The target is an HPt domain-containing protein from Cellulomonas aerilata: MGVVSGTPELIARLWARFQPLAVQRVGAVGEYVRAGTEGSDAMYEAARQAAHDLVGSLGSYGHPEGSVLAARLEELLGDRPGAMSAAARSEAQTLVASLEQEVGR

The starting binder is a nanobody, numbered sequentially along its chain: EVQLVESGGGLVQAGGSLRLFCAASGFTLNDYLIAWLRQAPGKRREWVALIARDGKTKYADSVKDRFTISRDNAKNTVSLQMNSLKPEDTAIYFCARADKTSQLLWGQGTQVTVSS

Predicted complex (target, then binder):
């Protein structure tokens, strides 16, 4: 299969359809990260799933740097509710802000 | 100062294999999540593979089961074993890490060319 001249245009159209979901997923992670110790187990599960989904999808829709940031964010969320240290939460807040910018463009 | 340097690229026939290396200076790779990305001429950069600090790996669907990312802590390197190479794998390959400011630190890249 050769390179199709419309491939960048196809990816841009797919991104336009996917972008609202990406924004929603970053928002879900942001809610949990901002909640800190007040975050519920349900918020944790939603944030973990959202971060996981962003890793796989952002690169497919032309945002590969976002996939790397999402993977770091997933790592910081940890393997259970409440796993984030204060330092990890501070970094996670920065990553959420960066992802908000990435997915909003 | 702080640098990532990719190596191991080259020209290979379709179906062949290459192993890429990412070497760090100025920091310890094991303290960071490390990713490989690639960019073909005229195409957007795409994510390829990553390895987390705990050793967990993830791969883009297009390379799953053909590429393997691994870390060698003793040598302070991350490598990408690329098997069953296809012409569509032709690209400049970059390794990257996220720093604490959520920016990516990149290497200069290494060219991989797969001929049919």
């Amino acid at each position: 299969m050769g390179v199709v001249s419309g491939t960048p245009e196809l990816i841009a159209r797919l991104w336009a359809r996917f972008q609202p979901l990406a924004v929603q997923r970053v928002g879900a992670v942001g809610e949990y990260v901002r909640a800190g110790t007040e975050g519920s187990d349900a918020m944790y599960e939603a944030a973990r799933q959202a971060a996981h989904d962003l890793v796989g999808s952002l690169g497919s829709y032309g945002h590969p740097e976002g996939s790397v940031l999402a993977a770091r964010l997933e790592e910081l969320l940890g393997d259970r509710p409440g796993a984030m240290s204060a330092a990890a939460r501070s970094e996670a807040q920065t990553l959420v802000a960066s992802l908000e910018q990435e997915v909003g463009r | 100062e702080v640098q990532l340097v990719e190596s191991g690229g080259g020209l290979v026939q379709a179906g062949g294999s290459l192993r890429l290396f990412c070497a760090a200076s100025g920091f310890t790779l094991n303290d960071y999540l490390i990713a490989w990305l690639r960019q073909a001429p005229g195409k957007r950069r795409e994510w390829v593979a990553l390895i987390a600090r705990d050793g967990k790996t993830k791969y883009a669907d297009s390379v799953k089961d053909r590429f393997t990312i691994s870390r060698d802590n003793a040598k302070n390197t991350v490598s990408l074993q690329m098997n069953s190479l296809k012409p569509e794998d032709t690209a400049i390959y970059f390794c990257a890490r996220a720093d604490k400011t959520s920016q990516l630190l990149w290497g200069q890249g290494t060219q991989v060319t797969v001929s049919s």

The site is largely helical, with the target's Val68, Leu69 and Ala71 forming a nonpolar patch among its charged Glu65, Arg72, Glu74 and Glu75. All structures and binding effects here are computed, and none is measured. Each trial makes swaps in the incumbent, the best binder so far, and is judged against it.

Do lysine in place of Arg53 and aspartate in place of Ser102 leave predicted affinity intact? No, it drops, and the starting design stays. In CDR2, Arg53 forms a salt bridge with the target's Glu75, while in CDR3, Ser102 hydrogen-bonds to the backbone of the target's Leu95. Aspartate may sit poorly by that leucine, but the variant has no reliable pose to check.

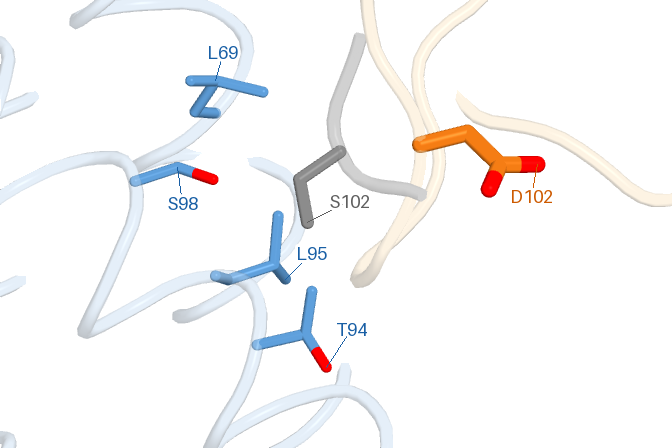
Aspartate in place of Ser102, overlaid on the earlier pose near the target's Leu95 and Ser98, with old side chains gray, new ones orange and target residues blue. Throughout, dashed lines are the polar contacts of just the one model drawn; the text counts only contacts that most of the models share.

Is predicted binding lost with tyrosine in place of Leu33, asparagine in place of Arg53, glutamate in place of Ser102 and threonine in place of Leu104? Yes, it declines sharply, and no dependable pose emerges. In the incumbent, Leu33 of CDR1 touches the target's Ala71, and Leu104 of CDR3 its Glu65 and Val68. Changing both leucines while removing Arg53's charge may disturb too much at once.

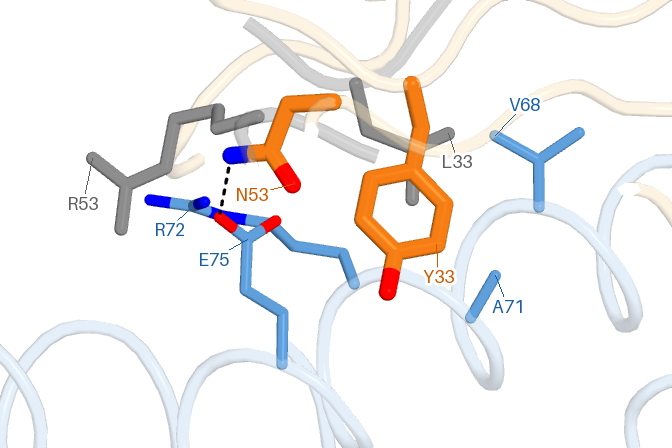
Tyrosine in place of Leu33 and asparagine in place of Arg53, near the target's Ala71, Arg72 and Glu75.

Would arginine in place of Lys58 hurt the binder's modelled grip? No, it holds about steady, and the incumbent stays. Either CDR2 side chain hydrogen-bonds to the target's His52 and pairs with its Glu74. Arginine adds a bond to that histidine's backbone and packs against the target's His52 and Val55 to no clear benefit, suggesting that the shared positive charge is sufficient.

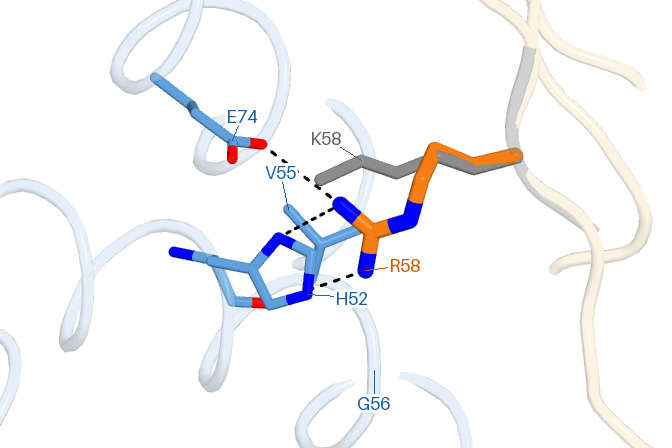
Arginine in place of Lys58, with the target's His52, Val55 and Glu74.

Does tyrosine in place of Asp54 make a better or a worse predicted binder? A better one, which becomes the incumbent. Both residues only graze the target's Glu75 from CDR2, so removing a negative charge near that glutamate may be what helps. Elsewhere, Leu33 gains contact with the target's Arg72, while Arg53 loses its salt bridge.

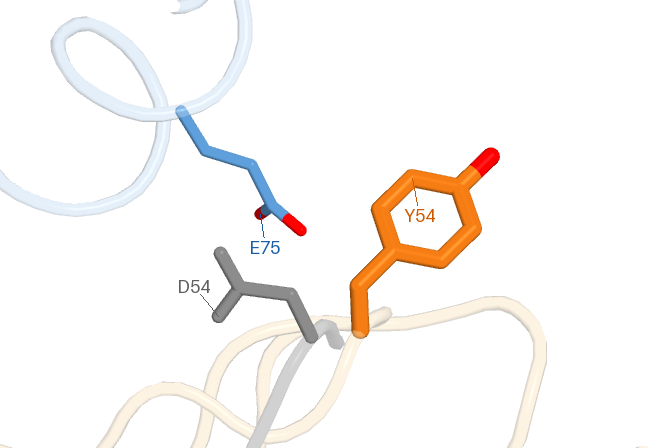
Tyrosine in place of Asp54, beside the target's Glu75.

Can serine in place of Leu29, arginine in place of Tyr32, glutamine in place of Ile34 and threonine in place of Lys100 be regarded as beneficial? No, they are predicted to be highly detrimental, and the pose becomes uncertain. The three original CDR1 residues make no steady target contact, and Lys100 of CDR3 only brushes the target's Thr94. The polar replacements may undermine the packing that supports CDR1.

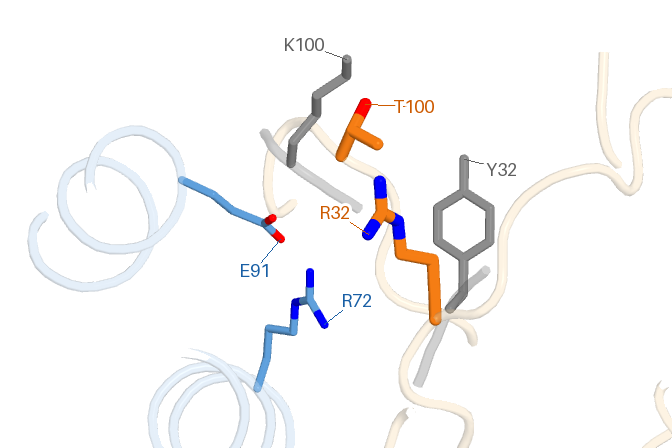
Threonine in place of Lys100 and arginine in place of Tyr32, with the target's Arg72 and Glu91.

Does asparagine in place of Leu104 leave computed affinity intact? No, it falls steeply, with no trustworthy pose. Leucine rests against the target's Glu65 and Val68. Asparagine is similar in size but polar, and probably makes a poor cover for the edge of the nonpolar patch.

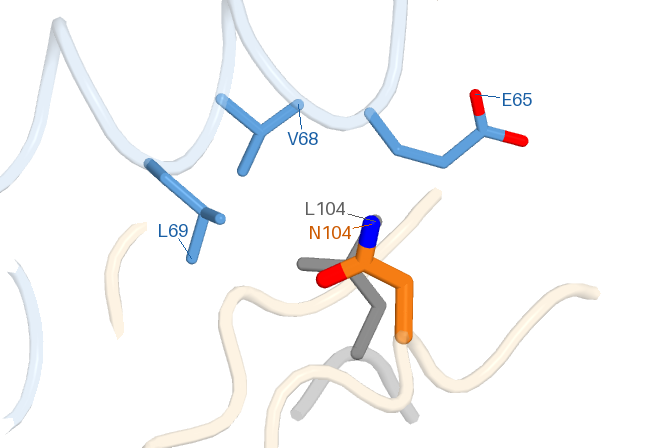
Asparagine in place of Leu104, near the target's Glu65, Val68 and Leu69.

Is predicted binding lost with threonine in place of Ala52 and glycine in place of Ser102? No, it is gained, and both swaps carry forward. Position 52 in CDR2 still only skims the target's Glu75. Serine's contacts with the target's Thr94 and Leu95 give way to a backbone hydrogen bond between glycine and the target's Ser98. Shedding the side chain may let CDR3 settle differently, though either swap could be responsible.

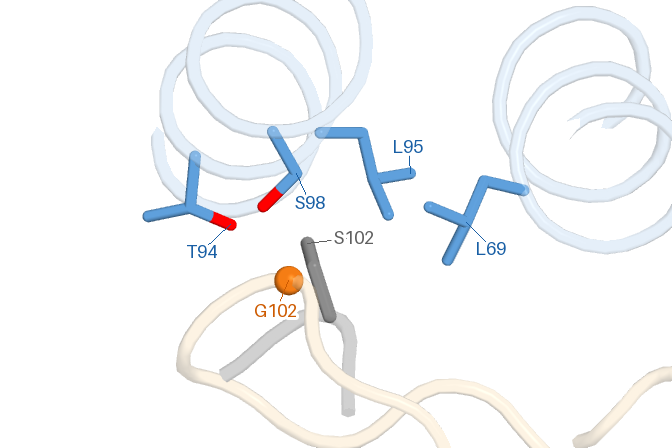
Glycine in place of Ser102, with the target's Thr94, Leu95 and Ser98.

Would proline in place of Arg53, glycine in place of Tyr54, leucine in place of Ala98 and glutamine in place of Asp99 hurt the modelled grip? No, they improve it, and all four join the incumbent. Proline packs against the target's Arg72, ending a close approach of two positive charges, and glycine makes a backbone hydrogen bond to its Glu75. In CDR3, alanine reaches only the target's Arg72, whereas leucine also covers its Val68 and Leu69. Position 99 remains marginal. Better nonpolar coverage and less repulsion are plausible contributors, but no swap is tested alone.

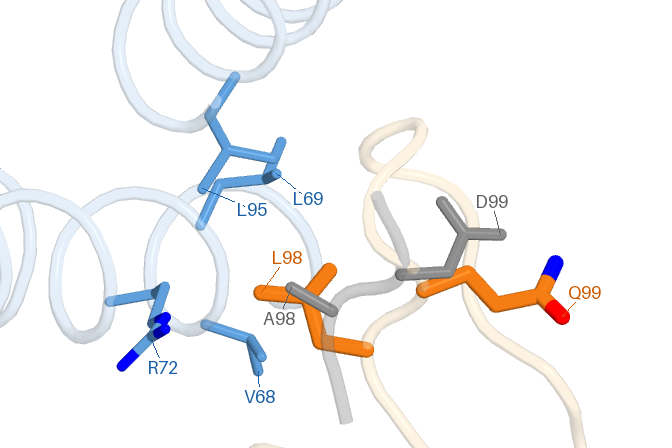
Leucine in place of Ala98 and glutamine in place of Asp99, with the target's Val68, Leu69, Arg72 and Leu95.

Does valine in place of Leu104 make a better or a worse predicted binder? A much worse one. Both touch the target's Glu65, but Ala35 now loses the target's Val68, and Lys100 loses a salt bridge to its Glu91. Since asparagine also fares badly here, the position seems to need leucine's shape as well as its nonpolar character.

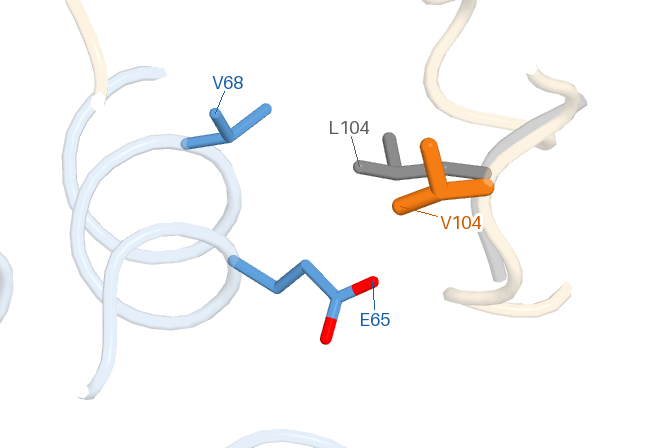
Valine in place of Leu104, beside the target's Glu65 and Val68.

Can glutamate in place of Thr52, arginine in place of Lys56, isoleucine in place of Leu98 and serine in place of Gly102 be considered beneficial? No, the predicted harm is large, and no pose is convincing. In the incumbent, Thr52 now hydrogen-bonds to the target's Glu75, which another glutamate could repel. Arginine keeps CDR2's positive charge near the target's Arg48, and isoleucine may fit the nonpolar patch differently. The blame cannot be divided.

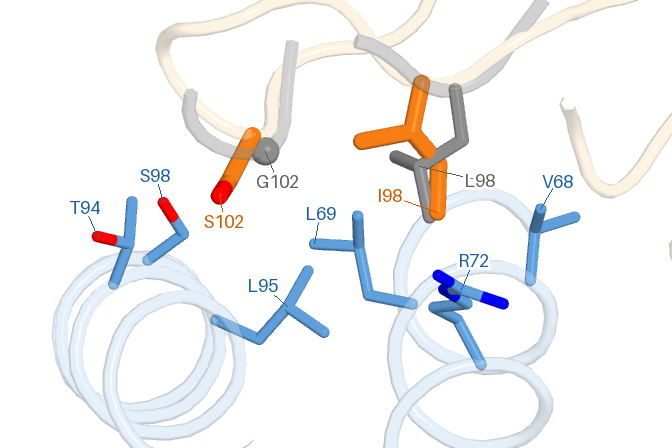
Isoleucine in place of Leu98 and serine in place of Gly102, near the target's Val68, Leu69, Arg72 and Ser98.

Do serine in place of Thr52 and lysine in place of Pro53 leave predicted affinity intact? No, it drops greatly. Serine keeps a hydroxyl but loses threonine's hydrogen bond and packing with the target's Glu75. Lysine makes a backbone bond to that glutamate, yet gives up proline's contact with the target's Arg72. Together they may loosen CDR2's fit against the helix.

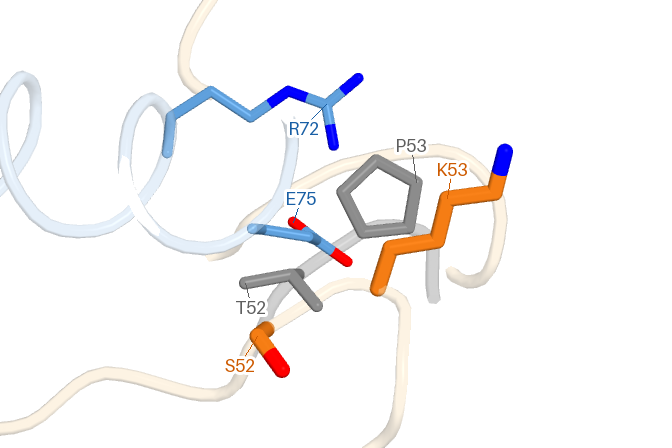
Lysine in place of Pro53 and serine in place of Thr52, with the target's Arg72 and Glu75.

Is computed binding lost with valine in place of Leu29? No, it is gained, and this variant becomes the incumbent. Neither CDR1 residue touches the target steadily, so the contacts do not explain the gain. An effect on the loop's own packing is possible.

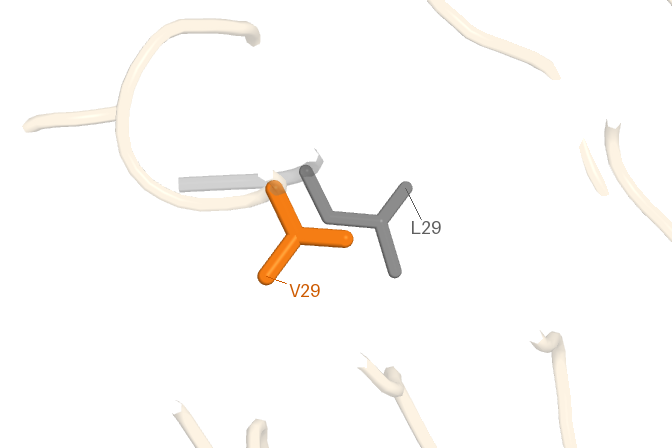
Valine in place of Leu29, with no target residue close enough to draw.

Would tyrosine in place of Gln99 and proline in place of Lys100 hurt the predicted grip? Yes, they weaken it. Tyrosine, like glutamine, hardly reaches the target's Leu95. Proline still touches the target's Glu91 but cannot keep lysine's salt bridge, a loss that may outweigh removing a positive charge near the target's Arg72.

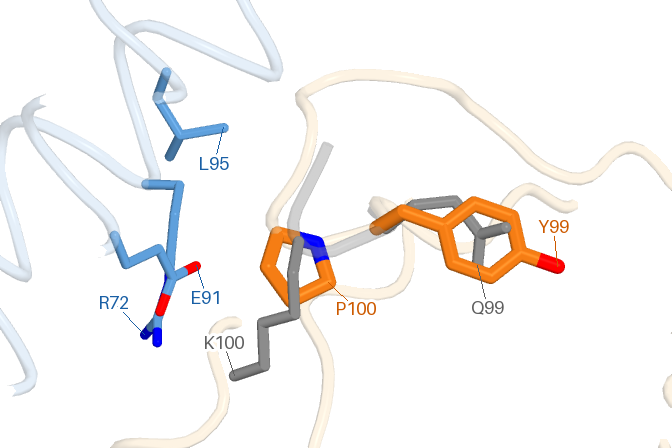
Proline in place of Lys100 and tyrosine in place of Gln99, with the target's Arg72, Glu91 and Leu95.

Does lysine in place of Thr101 make a better or a worse modelled binder? A worse one. This CDR3 position keeps its backbone hydrogen bond to the target's Ser98, and the long side chain adds no contact. The contacts leave the decline unexplained.

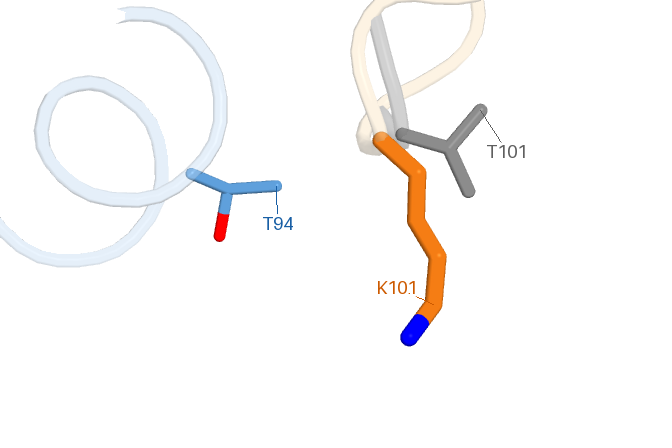
Lysine in place of Thr101, near the target's Thr94.

Can phenylalanine in place of Thr101 be regarded as beneficial? No, it is predicted to be very detrimental. The backbone bond to the target's Ser98 survives and the ring packs against its Thr94, but neighboring Lys100 loses its packing and salt bridge with the target's Glu91. Taken with the lysine result, this suggests that compact threonine suits the loop better than larger residues do.

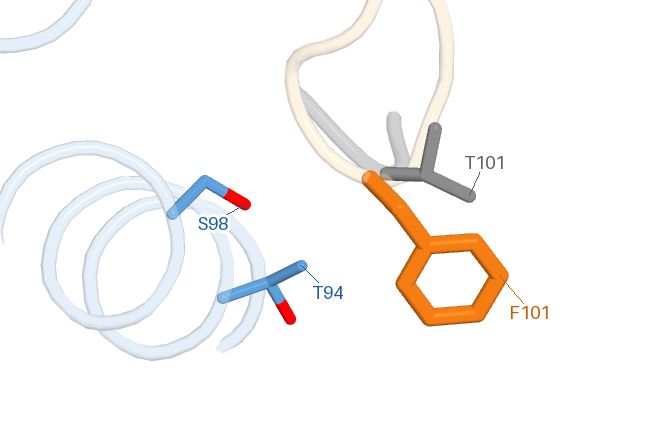
Phenylalanine in place of Thr101, with the target's Thr94 and Ser98.

Does tyrosine in place of Leu50 leave modelled affinity intact? No, it falls a long way. From CDR2, leucine covers the target's Val68 and Ala71, whereas tyrosine trades Val68 for the target's Val55. Framework Trp47 stops packing against the target's Ser67, and Lys100's salt bridge goes too. The ring may be too bulky for this central spot.

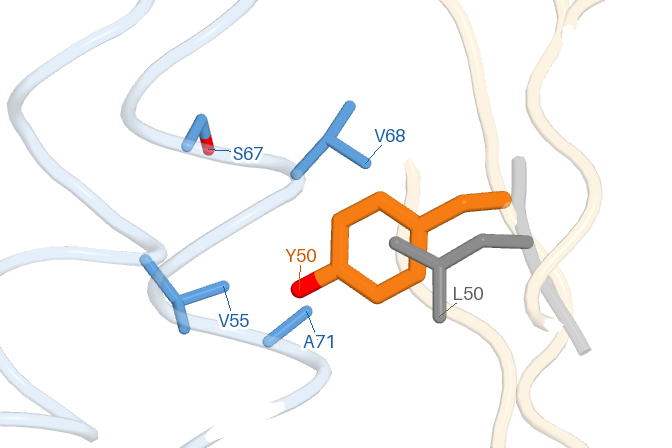
Tyrosine in place of Leu50, among the target's Val55, Ser67, Val68 and Ala71.

Is predicted binding lost with glutamine in place of Ile34, arginine in place of Pro53, serine in place of Lys56 and serine in place of Gly102? Yes, it declines severely. Ser102 touches the target's Leu69 and hydrogen-bonds to its Ser98, but Arg53 finds no steady partner, Gln34 has none either, and Ser56 only grazes the target's Glu75. The pose shifts, with Leu33 and Leu50 both losing the target's Val68, which probably costs more than the new contacts repay.

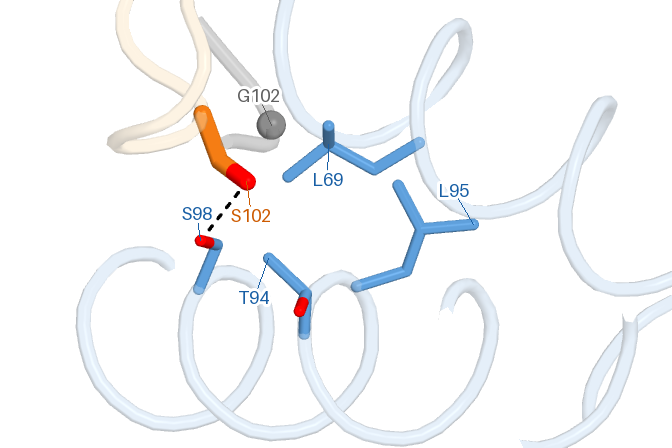
Serine in place of Gly102, with the target's Leu69, Leu95 and Ser98.

Would leucine in place of Gly54 and leucine in place of Gly102 hurt the computed grip? Yes, they weaken it greatly and leave no credible pose. Gly54 bonds through its backbone to the target's Glu75, and Gly102 lightly touches the target's Leu69, Leu95 and Ser98. Leucine could crowd either spot or restrict a backbone shape that glycine allows.

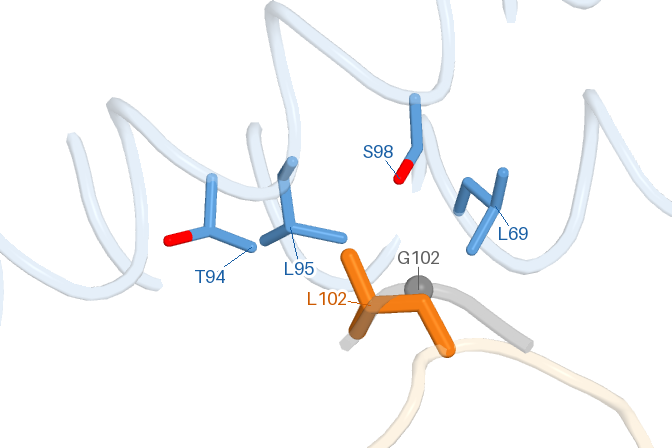
Leucine in place of Gly102, near the target's Leu69, Leu95 and Ser98.

The best design overall carries Val29, Thr52, Pro53, Gly54, Leu98, Gln99 and Gly102. It has a confidently modelled interface and is predicted to bind far better than the start: EVQLVESGGGLVQAGGSLRLFCAASGFTVNDYLIAWLRQAPGKRREWVALITPGGKTKYADSVKDRFTISRDNAKNTVSLQMNSLKPEDTAIYFCARLQKTGQLLWGQGTQVTVSS

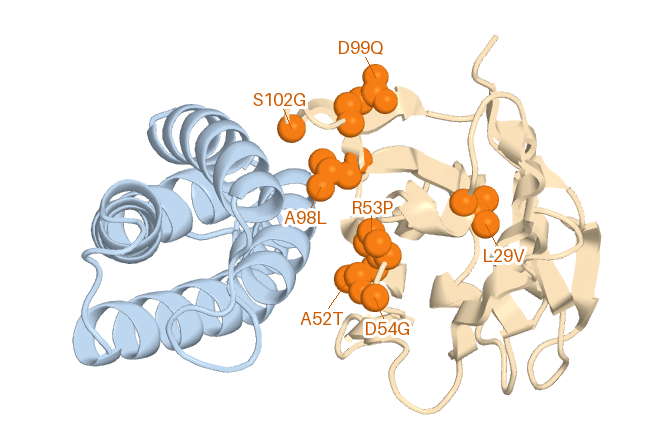
The whole final complex, with the target pale blue, the binder pale orange and side chains that differ from the start as orange spheres.

For this target, the predictions favor aliphatic side chains over its Val68, Leu69 and Ala71, supplied by the binder's Leu33, Ala35, Leu50 and Leu98. Beside them, Trp47 meets the target's Pro64 and Ser67, and Leu104 its Glu65. Around that center, they favor positive residues at binder positions 58 and 100, facing the target's Glu74 and Glu91. Compact loop residues complete the fit, with Thr52 and Gly54 at the target's Glu75, Pro53 at its Arg72, and Thr101 and Gly102 near its Ser98, though most of these arrive only in combination. Valine is preferred to leucine at binder position 29, away from the interface.

The single swaps argue against tyrosine at binder position 50, larger residues at 101, and shorter or polar replacements for Leu104. Less certainly, the predictions disfavor acidic residues facing the target's Glu75 and polar swaps at CDR1 positions that may support the loop.